User: The target is COMM domain-containing protein 3 from Clastoptera arizonana, possibly a single domain of it: MQLSPQVGIGLKRLTNQNLISDDTFKQILQTSSIILKNPESSLDKNLNHLCGSKGDIVKESFASLLTLFVESARHDLDSITFSSFLESYSTNSSRISNIVKVYNHFKDSFQQSLKHIGTFFPQIINVHWRLDKLL

The starting design is a 70-residue minibinder: NSSFIEAFIDAIIEAAELLIKSADDDDEDDEEVERAVEMLEKIEKQNGPSHPFVKLLIRILKVLLKLKNS

Here is the predicted structure of the unmutated complex.
């Protein structure tokens, strides 16, 4: 699995206590958890709080984290591989551990969703498309 | 088709890269991504009730667009 340099910068910032406080990090993880668990829930309050009161560093780190979760789950990374991948960007063991906990919960939900799609759309993972190809 | 799901995942990755890369005011890129979301939602409606996984991918893309536009 390879991430773009832009996503890598966001992950480095996300795990840097000098750029993102522990409280902001907790809010990013909590909002990510809500987004990933329940596609039907309202996000307006959580997103307005992050968007309206936070700088570009926070927004980019948040986008990078969501990208990491989706890309890692698509590649079916186990917790050890996912954690080792994060360790290439950061030595902040506490934040890495908290990110891994959210990933494990998301991966279980994601795999269950794939089983339901397999019932309706059995071969969904073998073709690559780009956004520009759809547009 | 299965290519539809990969396109959503690729769109999420591209939207995140646009968010991180752009420090400049580039309204043309924002409008292009918004049109892509609308087109994907229309395709989803034409194919019947969306699966929860497809809803999740569309939701993530909308969140990334909102982050970029805020």

Where does it sit?

Expert: All structures and binding effects here come from calculation, not experiment. The binder's three helices meet a mostly helical site. On helix 1, Ile13 touches target Thr67 and Glu6 forms a salt bridge with target Arg74. Helix 2 reaches target Leu131. Helix 3 lays Phe53, Leu56, Val63 and Leu67 along a largely hydrophobic surface, while its Arg59 hydrogen-bonds to a target loop.

User: What happens with Lys21Leu and Leu67Glu in the binder?

Expert: This mutant underperforms the starting design in silico. Originally, loop residue Lys21 touches target Gln6, and Leu67 rests against target Lys59 and Phe62. The mutant cannot be placed reliably. A charge beside that aromatic ring may be costly, but either substitution could be responsible. The starting design remains the baseline.

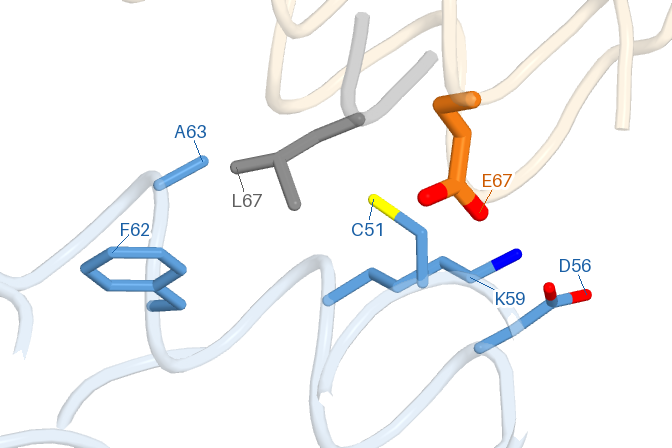
Leu67Glu is overlaid on the earlier pose near target Lys59 and Phe62, with the old side chain gray, the new orange and target residues blue. Dashes in these pictures mark polar contacts in a single prediction; the discussion ignores those that don't recur across predictions.

User: What about Glu6Lys with Leu56Gly?

Expert: The calculation disfavors the pair, so it is dropped. No dependable pose emerges. Lysine would put a positive charge where Glu6 pairs with target Arg74. Glycine removes the side chain that meets target Leu36 and Phe106, and may also loosen helix 3.

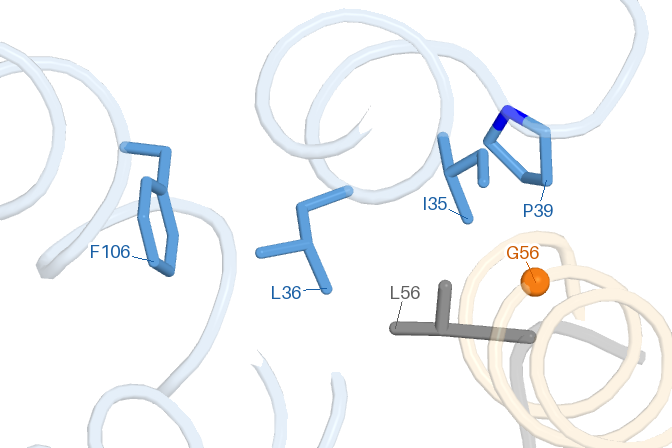
Leu56Gly is shown with target Ile35, Leu36, Pro39 and Phe106.

User: And Ser3Leu with Glu17Thr?

Expert: The modelled interface is about as good as before, and the baseline stays. Both positions are in helix 1. Position 3 has no lasting target contact either way, and the shorter threonine only grazes target Ser4, which Glu17 leans against.

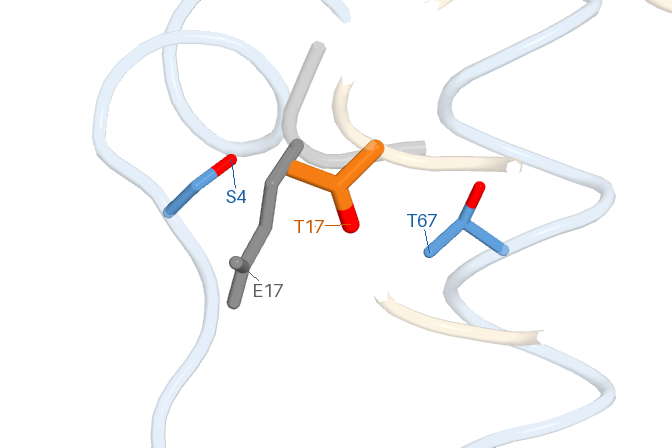
Glu17Thr appears near target Ser4 and Thr67, with the old binder overlaid on the new pose.

User: How does Ala16Met fare?

Expert: The modelled interface improves, and this mutant becomes the baseline. Ala16 in helix 1 hardly reaches target Thr67, whereas methionine settles against both Leu66 and Thr67. Its long, flexible, nonpolar side chain probably fills space that alanine leaves empty. Elsewhere, binder Lys55 gains packing against target Pro39 and Glu40, and binder Val63 against target Phe62.

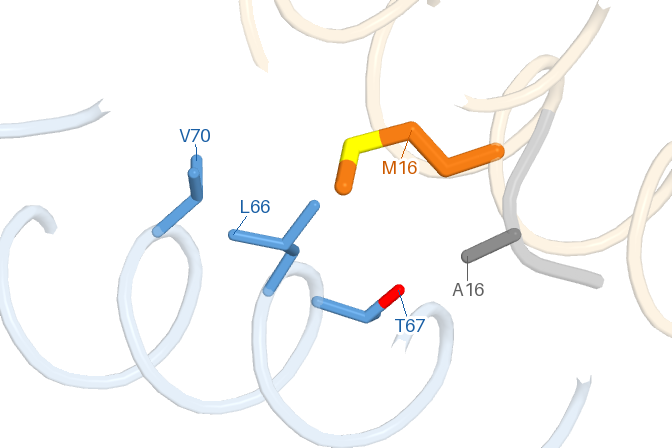
Ala16Met is drawn beside target Leu66, Thr67 and Val70, with the old binder overlaid on the new pose.

User: What do Met39Arg and Arg59Asp do together?

Expert: They are disfavored by the calculation and not kept. In the baseline, Met39 in helix 2 touches target Val127, while Arg59 hydrogen-bonds to the backbone of target Asn38, Pro39 and Ser41. The mutant's placement is uncertain. Aspartate cannot donate those bonds, and arginine at 39 brings charge to a nonpolar contact, so both may contribute.

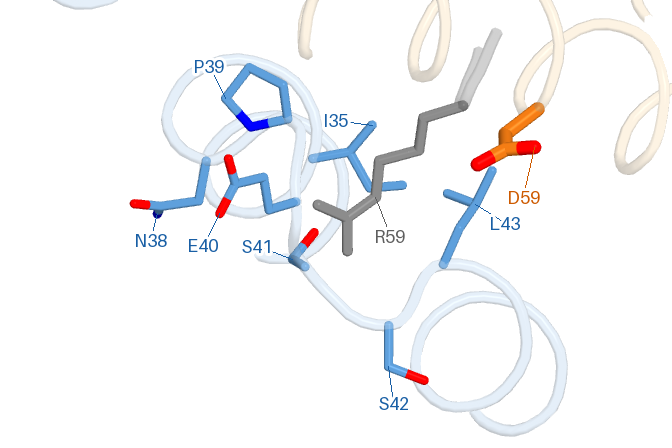
Arg59Asp is shown with target Ile35 and the loop from Asn38 to Leu43.

User: And Arg59Glu alone?

Expert: It underperforms by a wide margin in silico and is discarded. Although there is no reliable pose to inspect, the loss traces to one position. Arginine donates hydrogen bonds to the target loop's backbone oxygens. A carboxylate would probably be repelled by those oxygens and by nearby target Glu40.

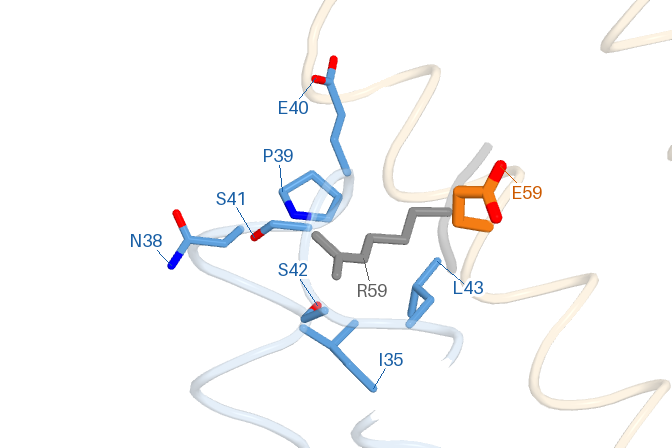
Arg59Glu appears beside target Asn38, Pro39, Glu40 and Ser41.

User: What does Ala23Gly change?

Expert: The calculation is essentially indifferent, so alanine stays. This binder loop residue only brushes target Glu60, and glycine makes no steady contact, suggesting that the methyl group contributes little.

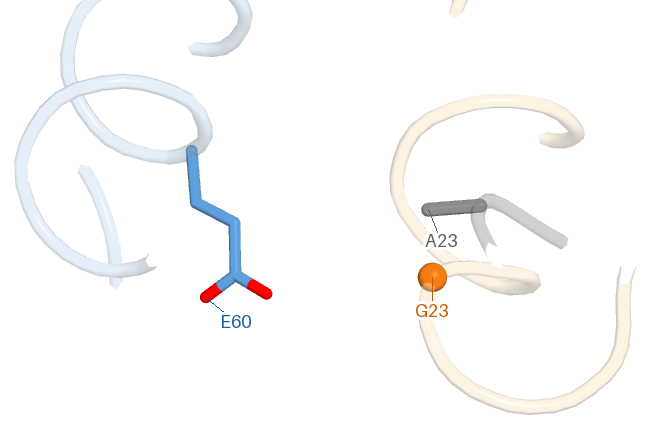
Ala23Gly is shown with target Glu60.

User: How about Arg59Gln?

Expert: It performs about level with the baseline in silico, and arginine is retained. Glutamine still touches target Pro39 and hydrogen-bonds to its backbone, though the bonds to target Asn38 and Ser41 disappear. Glutamine is nearly the same size as glutamate, but neutral and able to donate hydrogen bonds. The position therefore seems to manage without positive charge while rejecting negative charge.

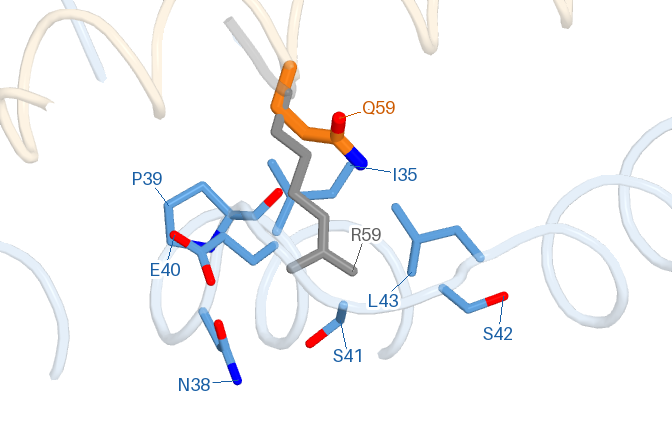
Arg59Gln is drawn against the target loop from Asn38 to Leu43.

User: What comes of Ala15Leu with Leu56Asn?

Expert: The modelled interface deteriorates, and neither is carried forward. Leu56 nestles among target Ile35, Leu36 and Phe106. Asparagine hydrogen-bonds to the Ile35 backbone but gives up the other two residues, plausibly a poor trade in a hydrophobic patch. Position 15 in helix 1 also loses its faint contact with target Leu131, so the cause is not isolated.

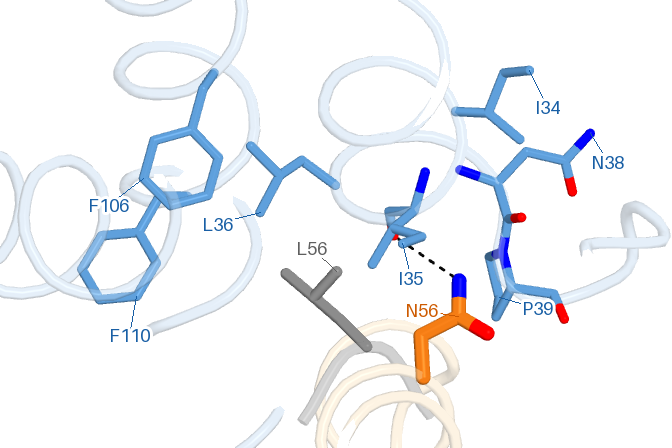
Leu56Asn is shown among target Ile35, Leu36, Pro39 and Phe106.

User: And Leu18Ile?

Expert: The computed result is much the same, so the baseline holds. Leu18 in helix 1 lies against target Leu134, while isoleucine has no steady partner. That contact appears dispensable.

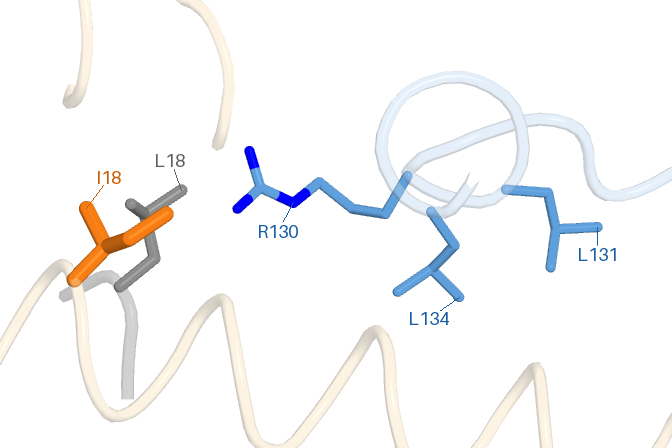
Leu18Ile appears with target Arg130, Leu131 and Leu134.

User: What about Ile13Lys combined with Arg59Glu?

Expert: The calculation strongly disfavors this mutant, which is set aside. Baseline Ile13 touches target Thr67, Val70 and Glu71, and Arg59 holds the target loop, but the mutant has no trustworthy pose. Because Arg59Glu alone causes a large predicted loss, this says little about lysine at 13.

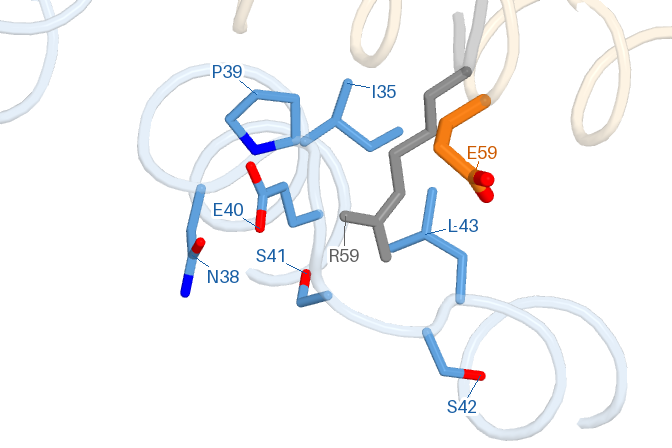
Arg59Glu is shown near target Ile35 and loop residues Asn38 to Leu43.

User: How do Leu40Val and Leu56Ala fare?

Expert: The modelled interface deteriorates sharply, leaving the baseline in place. Binder Leu40 in helix 2 has no steady target contact, whereas Leu56 meets target Ile35, Leu36 and Phe106. The mutant cannot be positioned with confidence. Alanine is probably too short for that patch, though valine might also disturb the binder's own fold.

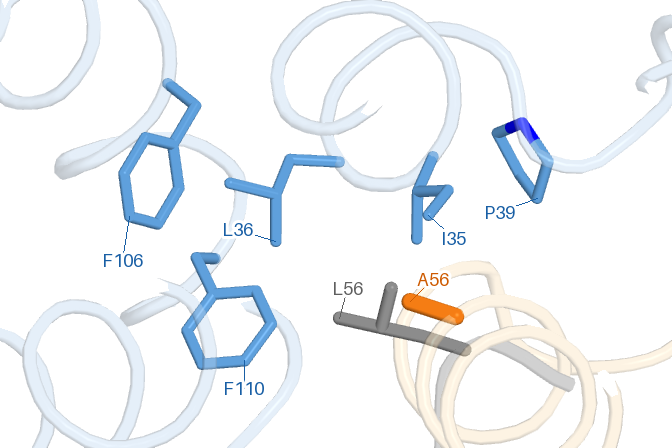
Leu56Ala is drawn with target Ile35, Leu36, Phe106 and Phe110.

User: And Ile12Leu with Ile43Gln?

Expert: This pair underperforms in silico and is not adopted. Leu12 in helix 1 gains a contact with target Val70. In helix 2, however, Ile43 rests on target Gln123 and Ile124, while glutamine scarcely reaches Gln123. Lost nonpolar packing may outweigh the gain, especially as binder Leu56 also parts from target Phe106.

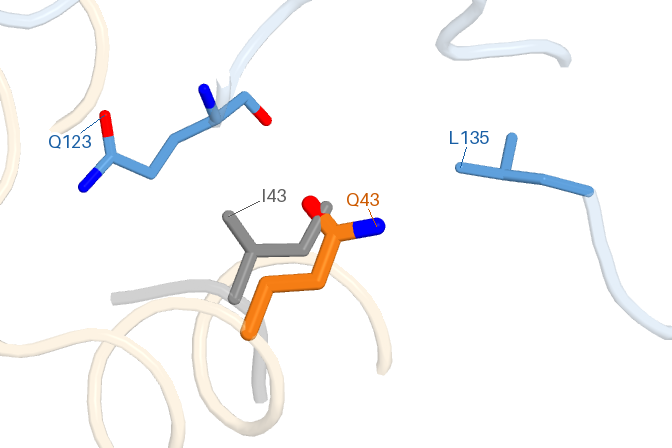
Ile43Gln appears near target Gln123 and Leu135, with the old binder overlaid on the new pose.

User: What happens with Ala15Phe and Ile43Trp?

Expert: The calculation shows no clear preference, so the baseline is unchanged. Phe15 reaches target Trp129, where alanine only skims target Leu131. Trp43 keeps target Ile124 and exchanges Gln123 for Phe120. Meanwhile, binder Leu18 and Leu56 lose target Leu134 and Phe106 respectively, so gains from the larger rings may be offset.

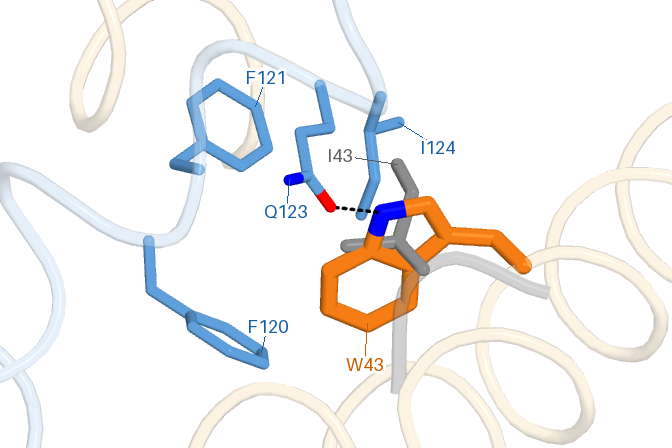
Ile43Trp is shown beside target Phe120, Phe121, Gln123 and Ile124.

User: What about Val54Ala with Lys55Arg?

Expert: These helix 3 substitutions are disfavored by the calculation and left behind. Alanine loses the contact Val54 makes with target Phe121. Arginine preserves the salt bridge to target Glu40, but not lysine's packing against target Pro39 and Glu40. Either loss of close fit could matter.

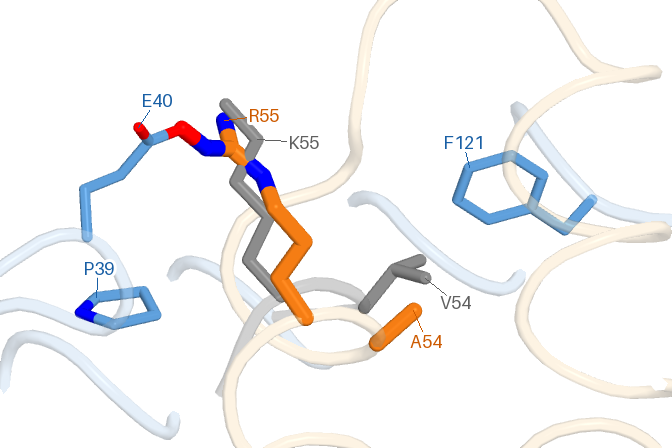
Val54Ala and Lys55Arg are drawn with target Pro39, Glu40 and Phe121.

User: And Ile9Leu with Phe53Met?

Expert: This mutant far outperforms the baseline in silico and replaces it. Leu9 in helix 1 touches target Arg74, as isoleucine does. Met53 in helix 3 keeps phenylalanine's partners, target Phe110, Ser113, Leu114 and Ile117. Elsewhere, binder Met16 gains target Val70, and binder Val54 gains target Phe120. Flexible methionine and helix-friendly leucine may let the binder seat better, but the contacts do not explain so large a gain, and neither substitution can be credited alone.

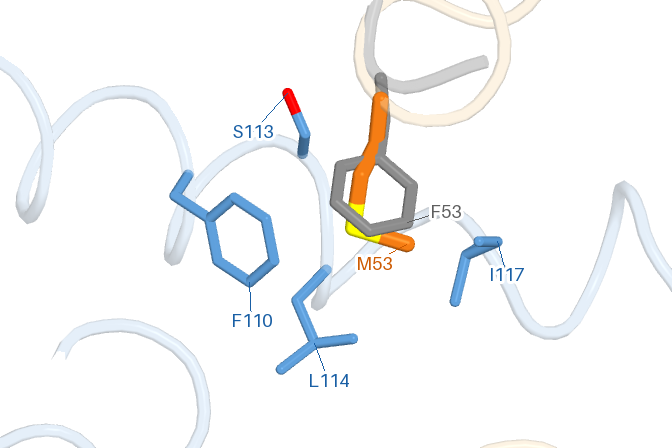
Phe53Met is shown among target Phe110, Ser113, Leu114 and Ile117.

User: How do Ile20Thr and His51Asn fare?

Expert: The calculation favors them, and both join the baseline. Thr20, at the end of helix 1, retains isoleucine's contacts with target Gln6 and Ala63. Asn51, in the loop before helix 3, keeps histidine's hydrogen bond to the target Ser113 backbone and its contact with Ile117, but loses Phe120. Binder Glu17 gains a hydrogen bond to the target Ser4 backbone, and binder Ile5 reaches target Phe121. Smaller polar residues may allow a better fit, though their separate effects are unknown.

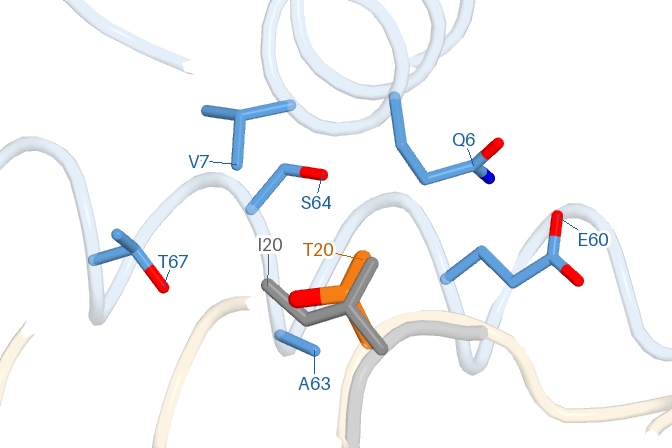
Ile20Thr appears with target Gln6, Val7, Glu60 and Ala63.

User: Which design comes out best overall?

Expert: The one carrying Ile9Leu, Ala16Met, Ile20Thr, His51Asn and Phe53Met, which far outperforms the start in silico and has a confidently predicted interface: NSSFIEAFLDAIIEAMELLTKSADDDDEDDEEVERAVEMLEKIEKQNGPSNPMVKLLIRILKVLLKLKNS

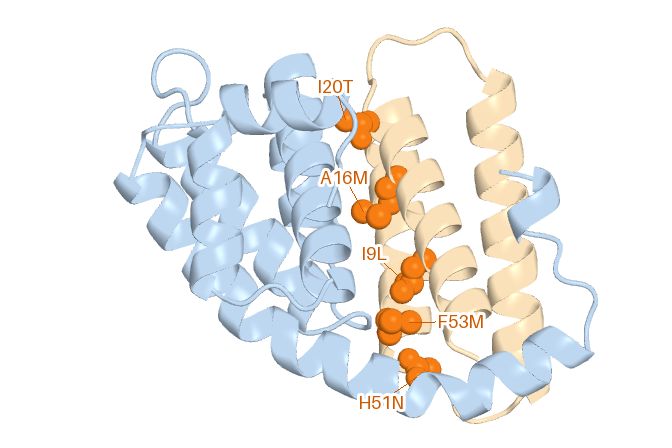
The whole final complex shows the target in pale blue and the binder in pale orange, with side chains that differ from the start as orange spheres.

User: What does this target want from a binder?

Expert: The predictions favor well-fitted nonpolar side chains with polar contacts around them. The clearest single gain is binder Met16, which lies against target Leu66, Thr67 and Val70. Binder Leu9 and Met53 are favored as a pair, the first beside target Arg74 and the second against target Phe110, Leu114 and Ile117. Small, polar Thr20 and Asn51 are likewise favored together.

Binder position 56 appears to need a substantial hydrophobic side chain for target Ile35, Leu36 and Phe106. Mutants with glycine, alanine or asparagine there all underperform, although each carries a second substitution. More tentatively, positions 43, 54 and 67 suit nonpolar residues too. At 59, the predictions favor a hydrogen-bond donor for the target loop, either arginine or glutamine. The best design also keeps salt bridges from binder Glu6 to target Arg74 and from binder Lys55 to target Glu40.

The predictions argue against negative charge at 59 and against stripping hydrophobic side chains from helix 3, while extra aromatic bulk at 15 and 43 together brings no computed benefit.